# Reading a nanobody interface, swap by swap

The starting design was a 122-residue nanobody, modelled against a thiamine phosphate synthase/TenI domain-containing protein from Methanomassiliicoccales.

Target sequence: MLIVSVTDRKHCVRPLAEQIELICRGGADAVVLRERDLGRAEYMELAHRTMDICRSFGTEFIAHGGADRAEELGADGAWMTFAELEEKGRPAHMKAVVSVHSLLEAADACRLGADMLVFGNVCETSCKPGKPAAGFGALREVCASSSVPVLAIGGMDAPAARLAAEAGAAGVCLMSGLMSADDPETIVAGIRASSGRR

Starting nanobody: QVQLVESGGGLVQAGGSLRLSCAASGLTFGFNIMGWFRQAPGKEREFVAAIKSDGSTEYADSVKGRFTISRDNSKNTQYLQMNSLKPEDTAVYYCAAARLWFGVEEGYFSYWGQGTQVTVSS

Predicted structure:
């Protein structure tokens, strides 16, 4: 099972670079730098620092905020919204991780050349009040019809990760569960071990 | 720092065999996919073989039945057994790896070795 960390420095229990290092040491497969309030210069500076940490552990770096930014950084992938993929198409030289919220969006993203899907919110989360969780049944339908790997996002923890794997997800994305954790290394290592990975 | 280091290249006569190795150093957790690409003089780099952490494999049509890829996850090492070598197999062979991706196109691989020369004489 893939384990992807999505950053949120404002809710991180320690300096972001230190948290990312612990996450990578635990065996995270990728880090997504999602810091939507940063200006271009600040984002690029933080991204280069994050990329250096990732490279030292063999972790992959995904830029949030579109394919142009990811390409400028030389990122390992770009996190794109479905709307961005639909409007701009697949970038020629950048791998696309596409966030989708329905079976129809997932099918369309595959046809448009997404390399990986992120489906959510699977579990209910306080970050998006008023929007019901899609549930593991919907995740199963997306995974069964997807031509590319699917990551589950929204309310992911170790028990939810096991259910996501049973639904056919290739992995999970964690944001607050790793950012706010005192020991994110153990959380990542625990999820990794429960999937039979070393 | 994570490094991919190839070994086992060299000169061999047509019809002969070579075994390439690629070790990942500085890595605690293995890659999801490891593989080999090659580049002959004046040509673009092309896919040769890949192996996923679950043991599943893919091969380029030009090497099927002659080359076998394997991996030892405990050593973070992959191997390419090359049999029935032809002069057309002469190239620099690159070890490649990815943590996140499952595709075998060159752009999916985030970590690369420096390459090892394989020369097949007629």

Residues are numbered sequentially along each chain, without an antibody scheme. Every structure and every effect on binding here is a computed estimate, not a measurement.

The binder sat mainly on its CDR3 loop. Its L100 lay against the target's strand residues L2, A30, E60, I62 and M116, while its R99, L100, W101 and S110 hydrogen-bonded to the target's E60. Binder Y108 met the target's K95 and D115, and binder Y111 rested on target R55 and G58. From CDR1, F29 covered the target's G26, G27, R192 and R198.

Each candidate was compared with the parent sequence, the best design up to that point.

## 1. Positions 29 and 107

The short version for F to Y at position 29 with G to S at position 107: likely better binding. Binder Y29 kept the old ring's neighbours. Binder S107 packed against target H93, giving up the glycine's backbone hydrogen bond to target K95. The binder's N32 and S110 gained hydrogen bonds to target R197 and K95 respectively, while W101 lost its bond to target E60. Neither swap could be credited alone, and both entered the parent sequence.

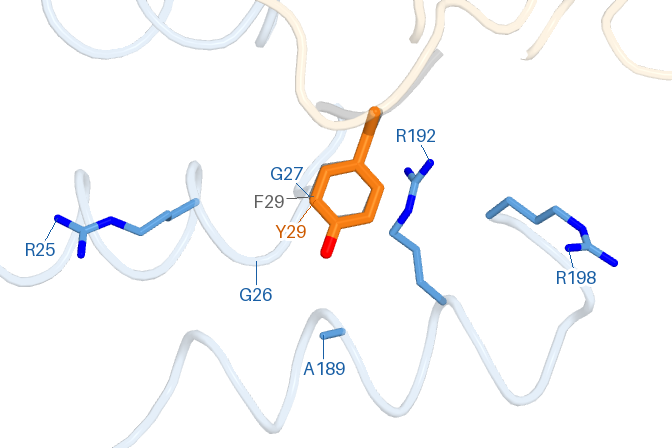
F to Y at position 29 near target G26, G27, R192 and R198, with the old side chain gray, the new one orange and target residues blue. Dashes in these pictures mark polar contacts in a single prediction; some don't hold up in repeat predictions, and the text doesn't count them.

## 2. Position 110

Once S to Y at position 110 was adopted, the binder was predicted to bind far more loosely. The serine had hydrogen-bonded to the target's E60, D76 and K95, but the variant could not be placed reliably. A bulky ring probably did not fit among these charged groups.

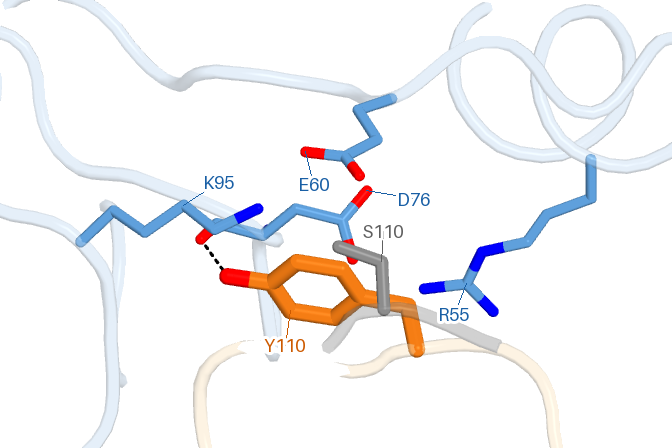
S to Y at position 110, with target R55, E60, D76 and K95.

## 3. Positions 100 and 110

Per the model, L to Y at position 100 with S to R at position 110 probably impaired recognition severely. No dependable binding arrangement emerged. Both swaps enlarged residues that had fitted against target E60, so crowding was plausible at either site.

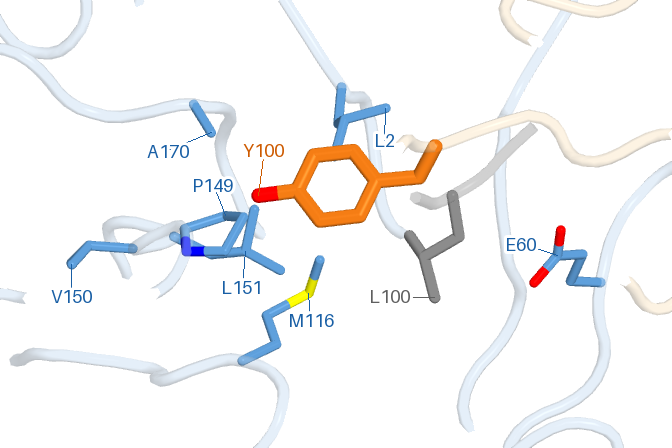
L to Y at position 100, laid onto the parent's pose near target L2, E60, M116 and P149.

## 4. Position 29

The binder was altered by Y to W at position 29, and its predicted grip loosened. Tryptophan kept the tyrosine's partners and added a hydrogen bond to the backbone of target R25. However, binder S107 left target H93, and binder S110 lost its bond to target K95. The larger ring may have shifted the whole binder.

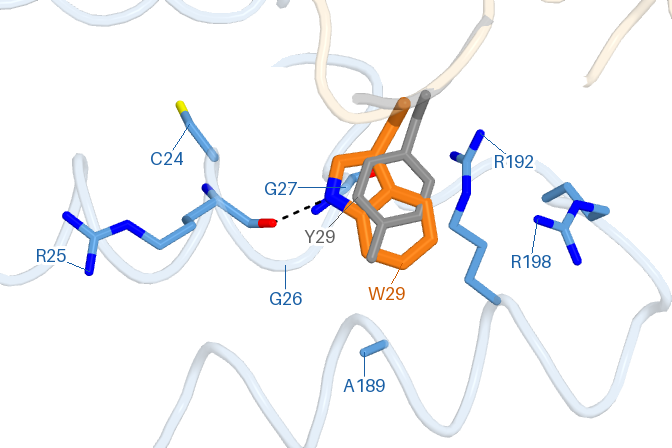
Y to W at position 29, with target R25, G26, G27, R192 and R198.

## 5. Positions 32 and 101

The binder with N to Y at position 32 and W to Y at position 101 was predicted to fall far short of the parent sequence. Position 32 lost its hydrogen bond to target R197 and found no lasting replacement. Position 101 traded the target's D115, M116 and P149 for K95. Binder R99 formed a salt bridge with target D29 but lost touch with target F57 and G58, suggesting a displaced loop.

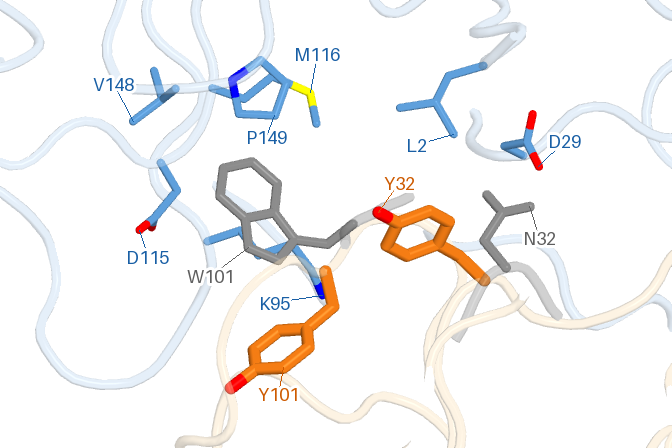
W to Y at position 101 and N to Y at position 32, with target D29, K95, D115, M116 and P149.

## 6. Positions 107 and 111

For S to H at position 107 with Y to Q at position 111, the verdict was likely much worse binding. The histidine moved from target H93 to K95. The glutamine only grazed target G58, whereas tyrosine had covered R55 and G58 and bonded to the T59 backbone. Losing that broad ring was one plausible cause.

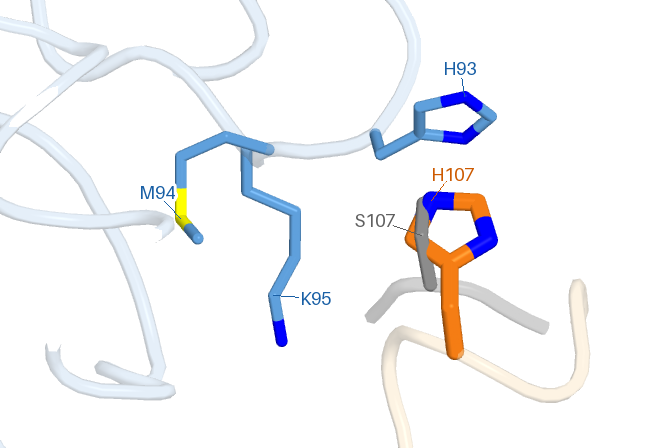
S to H at position 107, with target H93, M94 and K95.

## 7. Position 111

With Y to I at position 111, the modelled binder held the target far more loosely. Isoleucine still touched target G58 but reached neither R55 nor T59, and binder L100 lost its backbone bond to target E60. This lone swap suggested that hydrophobicity was not enough here. A flat ring can lie along an arginine in a way that a short, branched chain cannot.

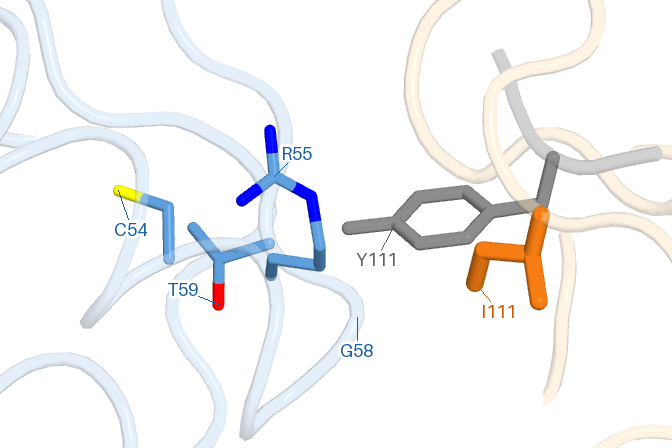
Y to I at position 111, with target C54, R55, G58 and T59.

## 8. Positions 99 and 100

According to the model, R to M at position 99 with L to Y at position 100 probably damaged recognition badly. Both original residues had anchored their backbones to target E60, and the variant had no trustworthy placement. Tyrosine at 100 had again accompanied a large loss, though never on its own.

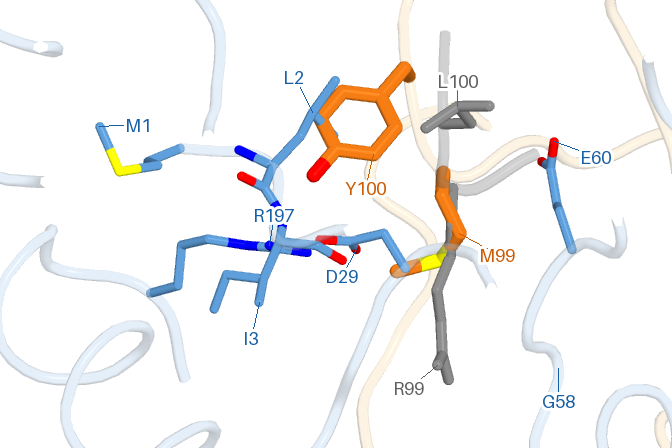
L to Y at position 100 and R to M at position 99, laid onto the parent's pose near target L2, D29, G58 and E60.

## 9. Positions 31 and 111

The swaps were F to I at position 31 and Y to F at position 111, and the computed grip slackened greatly. The model could not settle on a complex. Phenylalanine lacked the hydroxyl for bonding to the backbone of target T59. Binder F31 had only brushed target G58 but might have supported the binder's own loops, so the cause remained open.

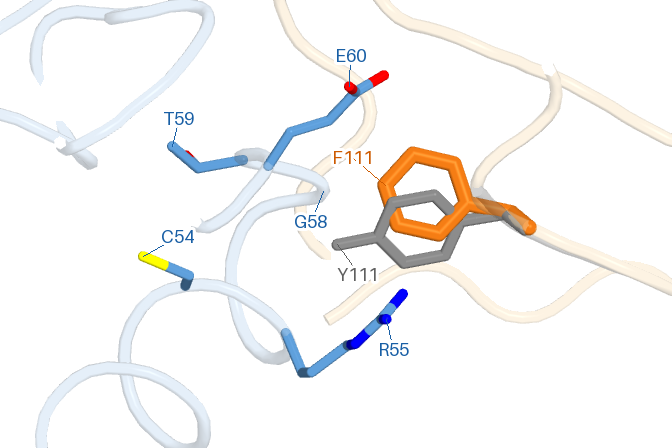
Y to F at position 111, laid onto the parent's pose near target R55, G58 and T59.

## 10. Position 100

The binder with L to I at position 100 was expected to underperform the parent sequence. Isoleucine kept the target's A30, E60 and I62 and added L2 and D29, but lost M116 and the backbone bond to E60. Branching next to the backbone probably suited this site less well, even at the same size.

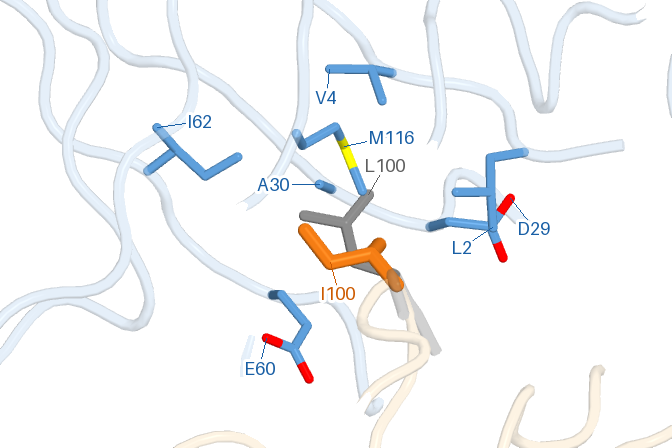
L to I at position 100, with target L2, D29, A30, E60, I62 and M116.

## 11. Positions 29 and 108

In short, Y to S at position 29 with Y to E at position 108 likely meant much worse binding. The serine hardly reached target G27, leaving the ring's patch uncovered. The glutamate made a salt bridge with target K95 but lost D115, whose negative charge would tend to repel it. The new charge pair apparently could not replace two aromatic surfaces.

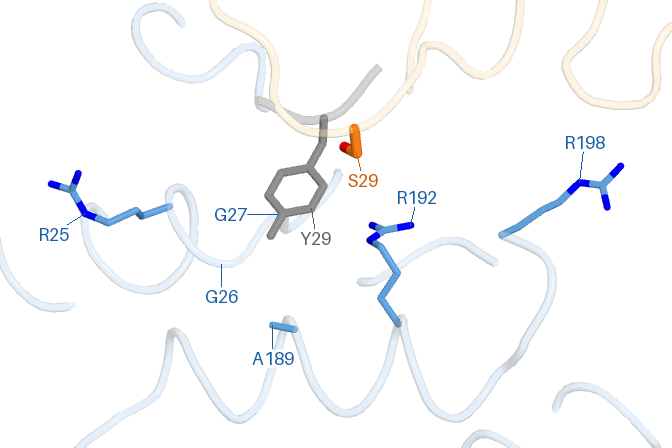
Y to S at position 29, with target G26, G27, R192 and R198.

## 12. Positions 32 and 99

Once N to K at position 32 and R to S at position 99 were in place, predicted binding was looser. The lysine gave up target R197, touched L2 and paired with D29, but sat near the like-charged R192. The serine kept the backbone bond to target E60 and bonded to the G58 backbone, yet lost the arginine's packing on D29 and G58. Either repulsion or lost packing could have contributed.

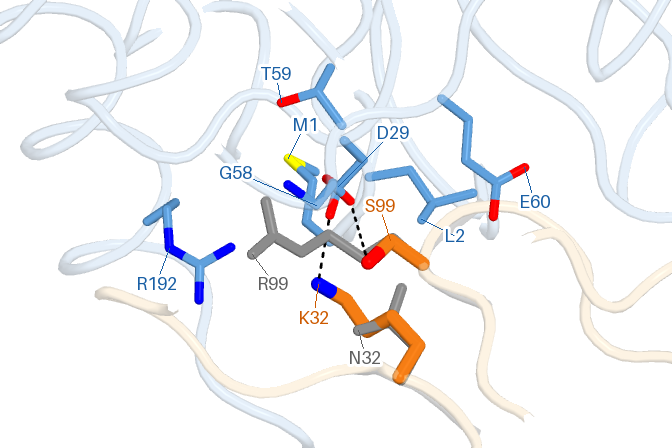
R to S at position 99 and N to K at position 32, with target L2, D29, G58, E60 and R192.

## 13. Positions 32 and 107

Per the model, N to T at position 32 with S to I at position 107 probably weakened recognition sharply. The threonine lost the bond to target R197. The isoleucine left target H93 and only skimmed R90, A92, M94 and K95. A branched hydrophobe may have suited this largely polar loop poorly, though the swaps were not separated.

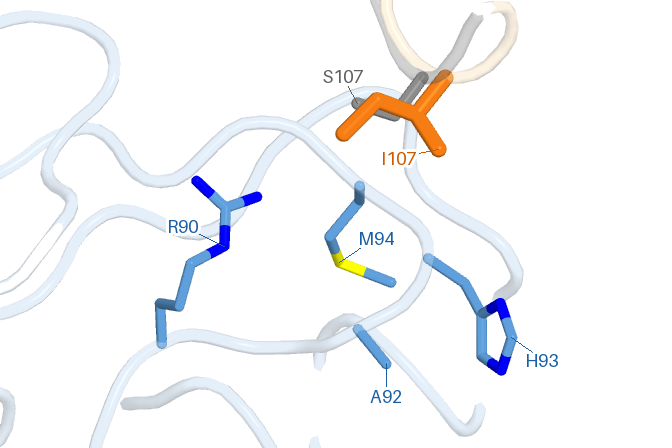
S to I at position 107, with target R90, A92, H93 and M94.

## 14. Positions 27, 29, 31 and 99

The binder received L to I at position 27, Y to W at position 29, F to L at position 31 and R to S at position 99. Its predicted grip loosened drastically, and no reliable complex was found. Binder L27 and F31 had made only glancing contact near target G58. W29 and S99 had each appeared in weaker candidates, but the loss could not be apportioned.

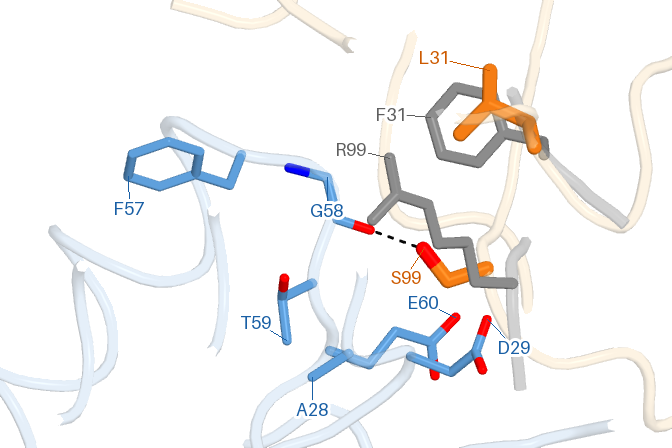
R to S at position 99 and F to L at position 31, with target D29, F57, G58 and E60.

## 15. Positions 29 and 110

The binder with Y to V at position 29 and S to Y at position 110 trailed the parent sequence badly in the prediction. Its placement was again uncertain. Tyrosine at 110 had done this alone in candidate 2, so little could be learned about valine at 29.

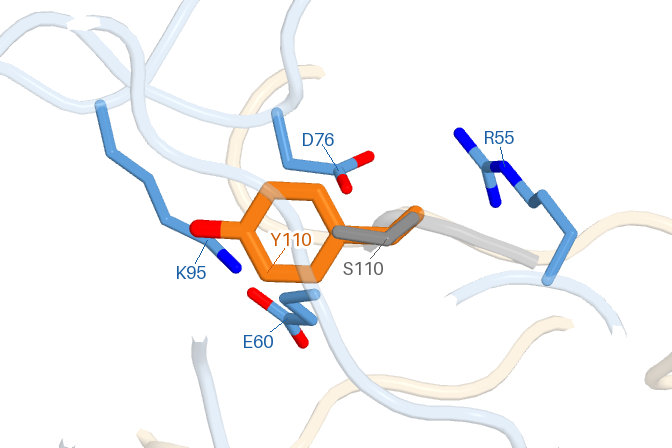
S to Y at position 110, laid onto the parent's pose near target R55, E60, D76 and K95.

## 16. Positions 101 and 111

The short version for W to L at position 101 with Y to W at position 111: likely no change. The leucine lost target D115 and M116 and only brushed P149. Binder W111 still covered target R55 and G58, without the bond to T59. Unless the swaps offset each other, position 101 was tolerant and ring coverage at 111 mattered more than that bond. The parent sequence was retained.

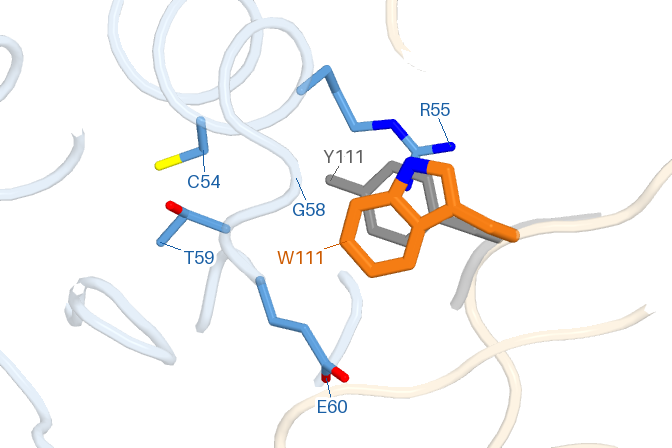
Y to W at position 111, with target R55, G58 and T59.

## 17. Position 102

Once F to I at position 102 was adopted, the binder was predicted to bind more tightly. Phenylalanine had rested on target L2, whereas isoleucine lay against K95, D115 and M116. The smaller side chain probably fitted well beside the methionine and the lysine's hydrocarbon stem. This swap joined the parent sequence.

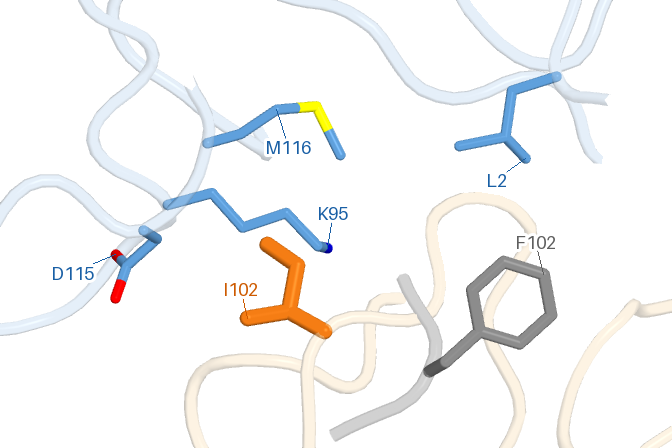
F to I at position 102, with target L2, K95, D115 and M116.

## 18. Positions 32, 52, 101 and 102

By the model's account, N to P at position 32, K to R at position 52, W to Y at position 101 and I to V at position 102 together probably enhanced recognition. The proline reduced hydrogen bonds with target D29 and R197 to a light touch. Position 52 stayed clear of the target, position 101 still grazed target P149, and the valine kept the isoleucine's partners.

These contacts did not explain the gain. Binder L100 did add packing on target M116 and a backbone bond to K95, perhaps because the loop settled differently. All four swaps were carried forward.

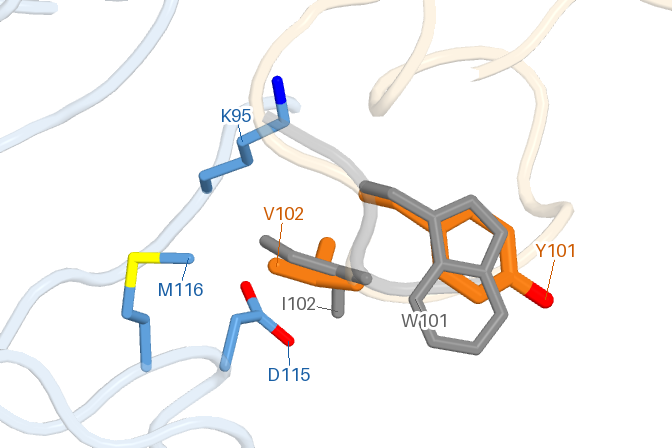
I to V at position 102 and W to Y at position 101, with target K95, D115 and M116.

## What the predictions favored

Candidate 18 was the best overall, with a confidently modelled interface and far better predicted binding than the start. It differed from the start at Y29, P32, R52, Y101, V102 and S107.

Final sequence: QVQLVESGGGLVQAGGSLRLSCAASGLTYGFPIMGWFRQAPGKEREFVAAIRSDGSTEYADSVKGRFTISRDNSKNTQYLQMNSLKPEDTAVYYCAAARLYVGVEESYFSYWGQGTQVTVSS

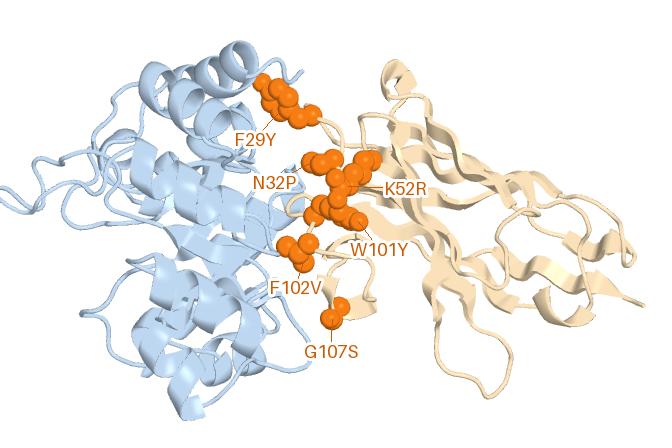
The final complex, with the target pale blue, the binder pale orange and side chains that differ from the start as orange spheres.

The predictions favored a CDR3 fitted closely around target E60. The binder's R99 and L100 bonded to it through their backbones, with leucine preferred to isoleucine on the neighbouring hydrophobic patch, and a small, polar S110 reached target E60 and D76. The target's K95, D115 and M116 suited a compact isoleucine or valine at binder position 102, alongside Y108, while binder S107 met target H93.

On the flanks, the model favored tyrosine at binder position 29, over target G26, G27, R192 and R198, and tyrosine or possibly tryptophan at 111, over target R55 and G58. Position 101 appeared more forgiving.

The clearest swaps to avoid were tyrosine at 110, isoleucine at 111 or 100, and tryptophan at 29. Tyrosine at 100 and small residues at 29 were suspect, though tested only in combinations. New salt bridges repeatedly appeared in candidates with weaker predicted binding, so this target seemed to reward fit more than added charge pairs.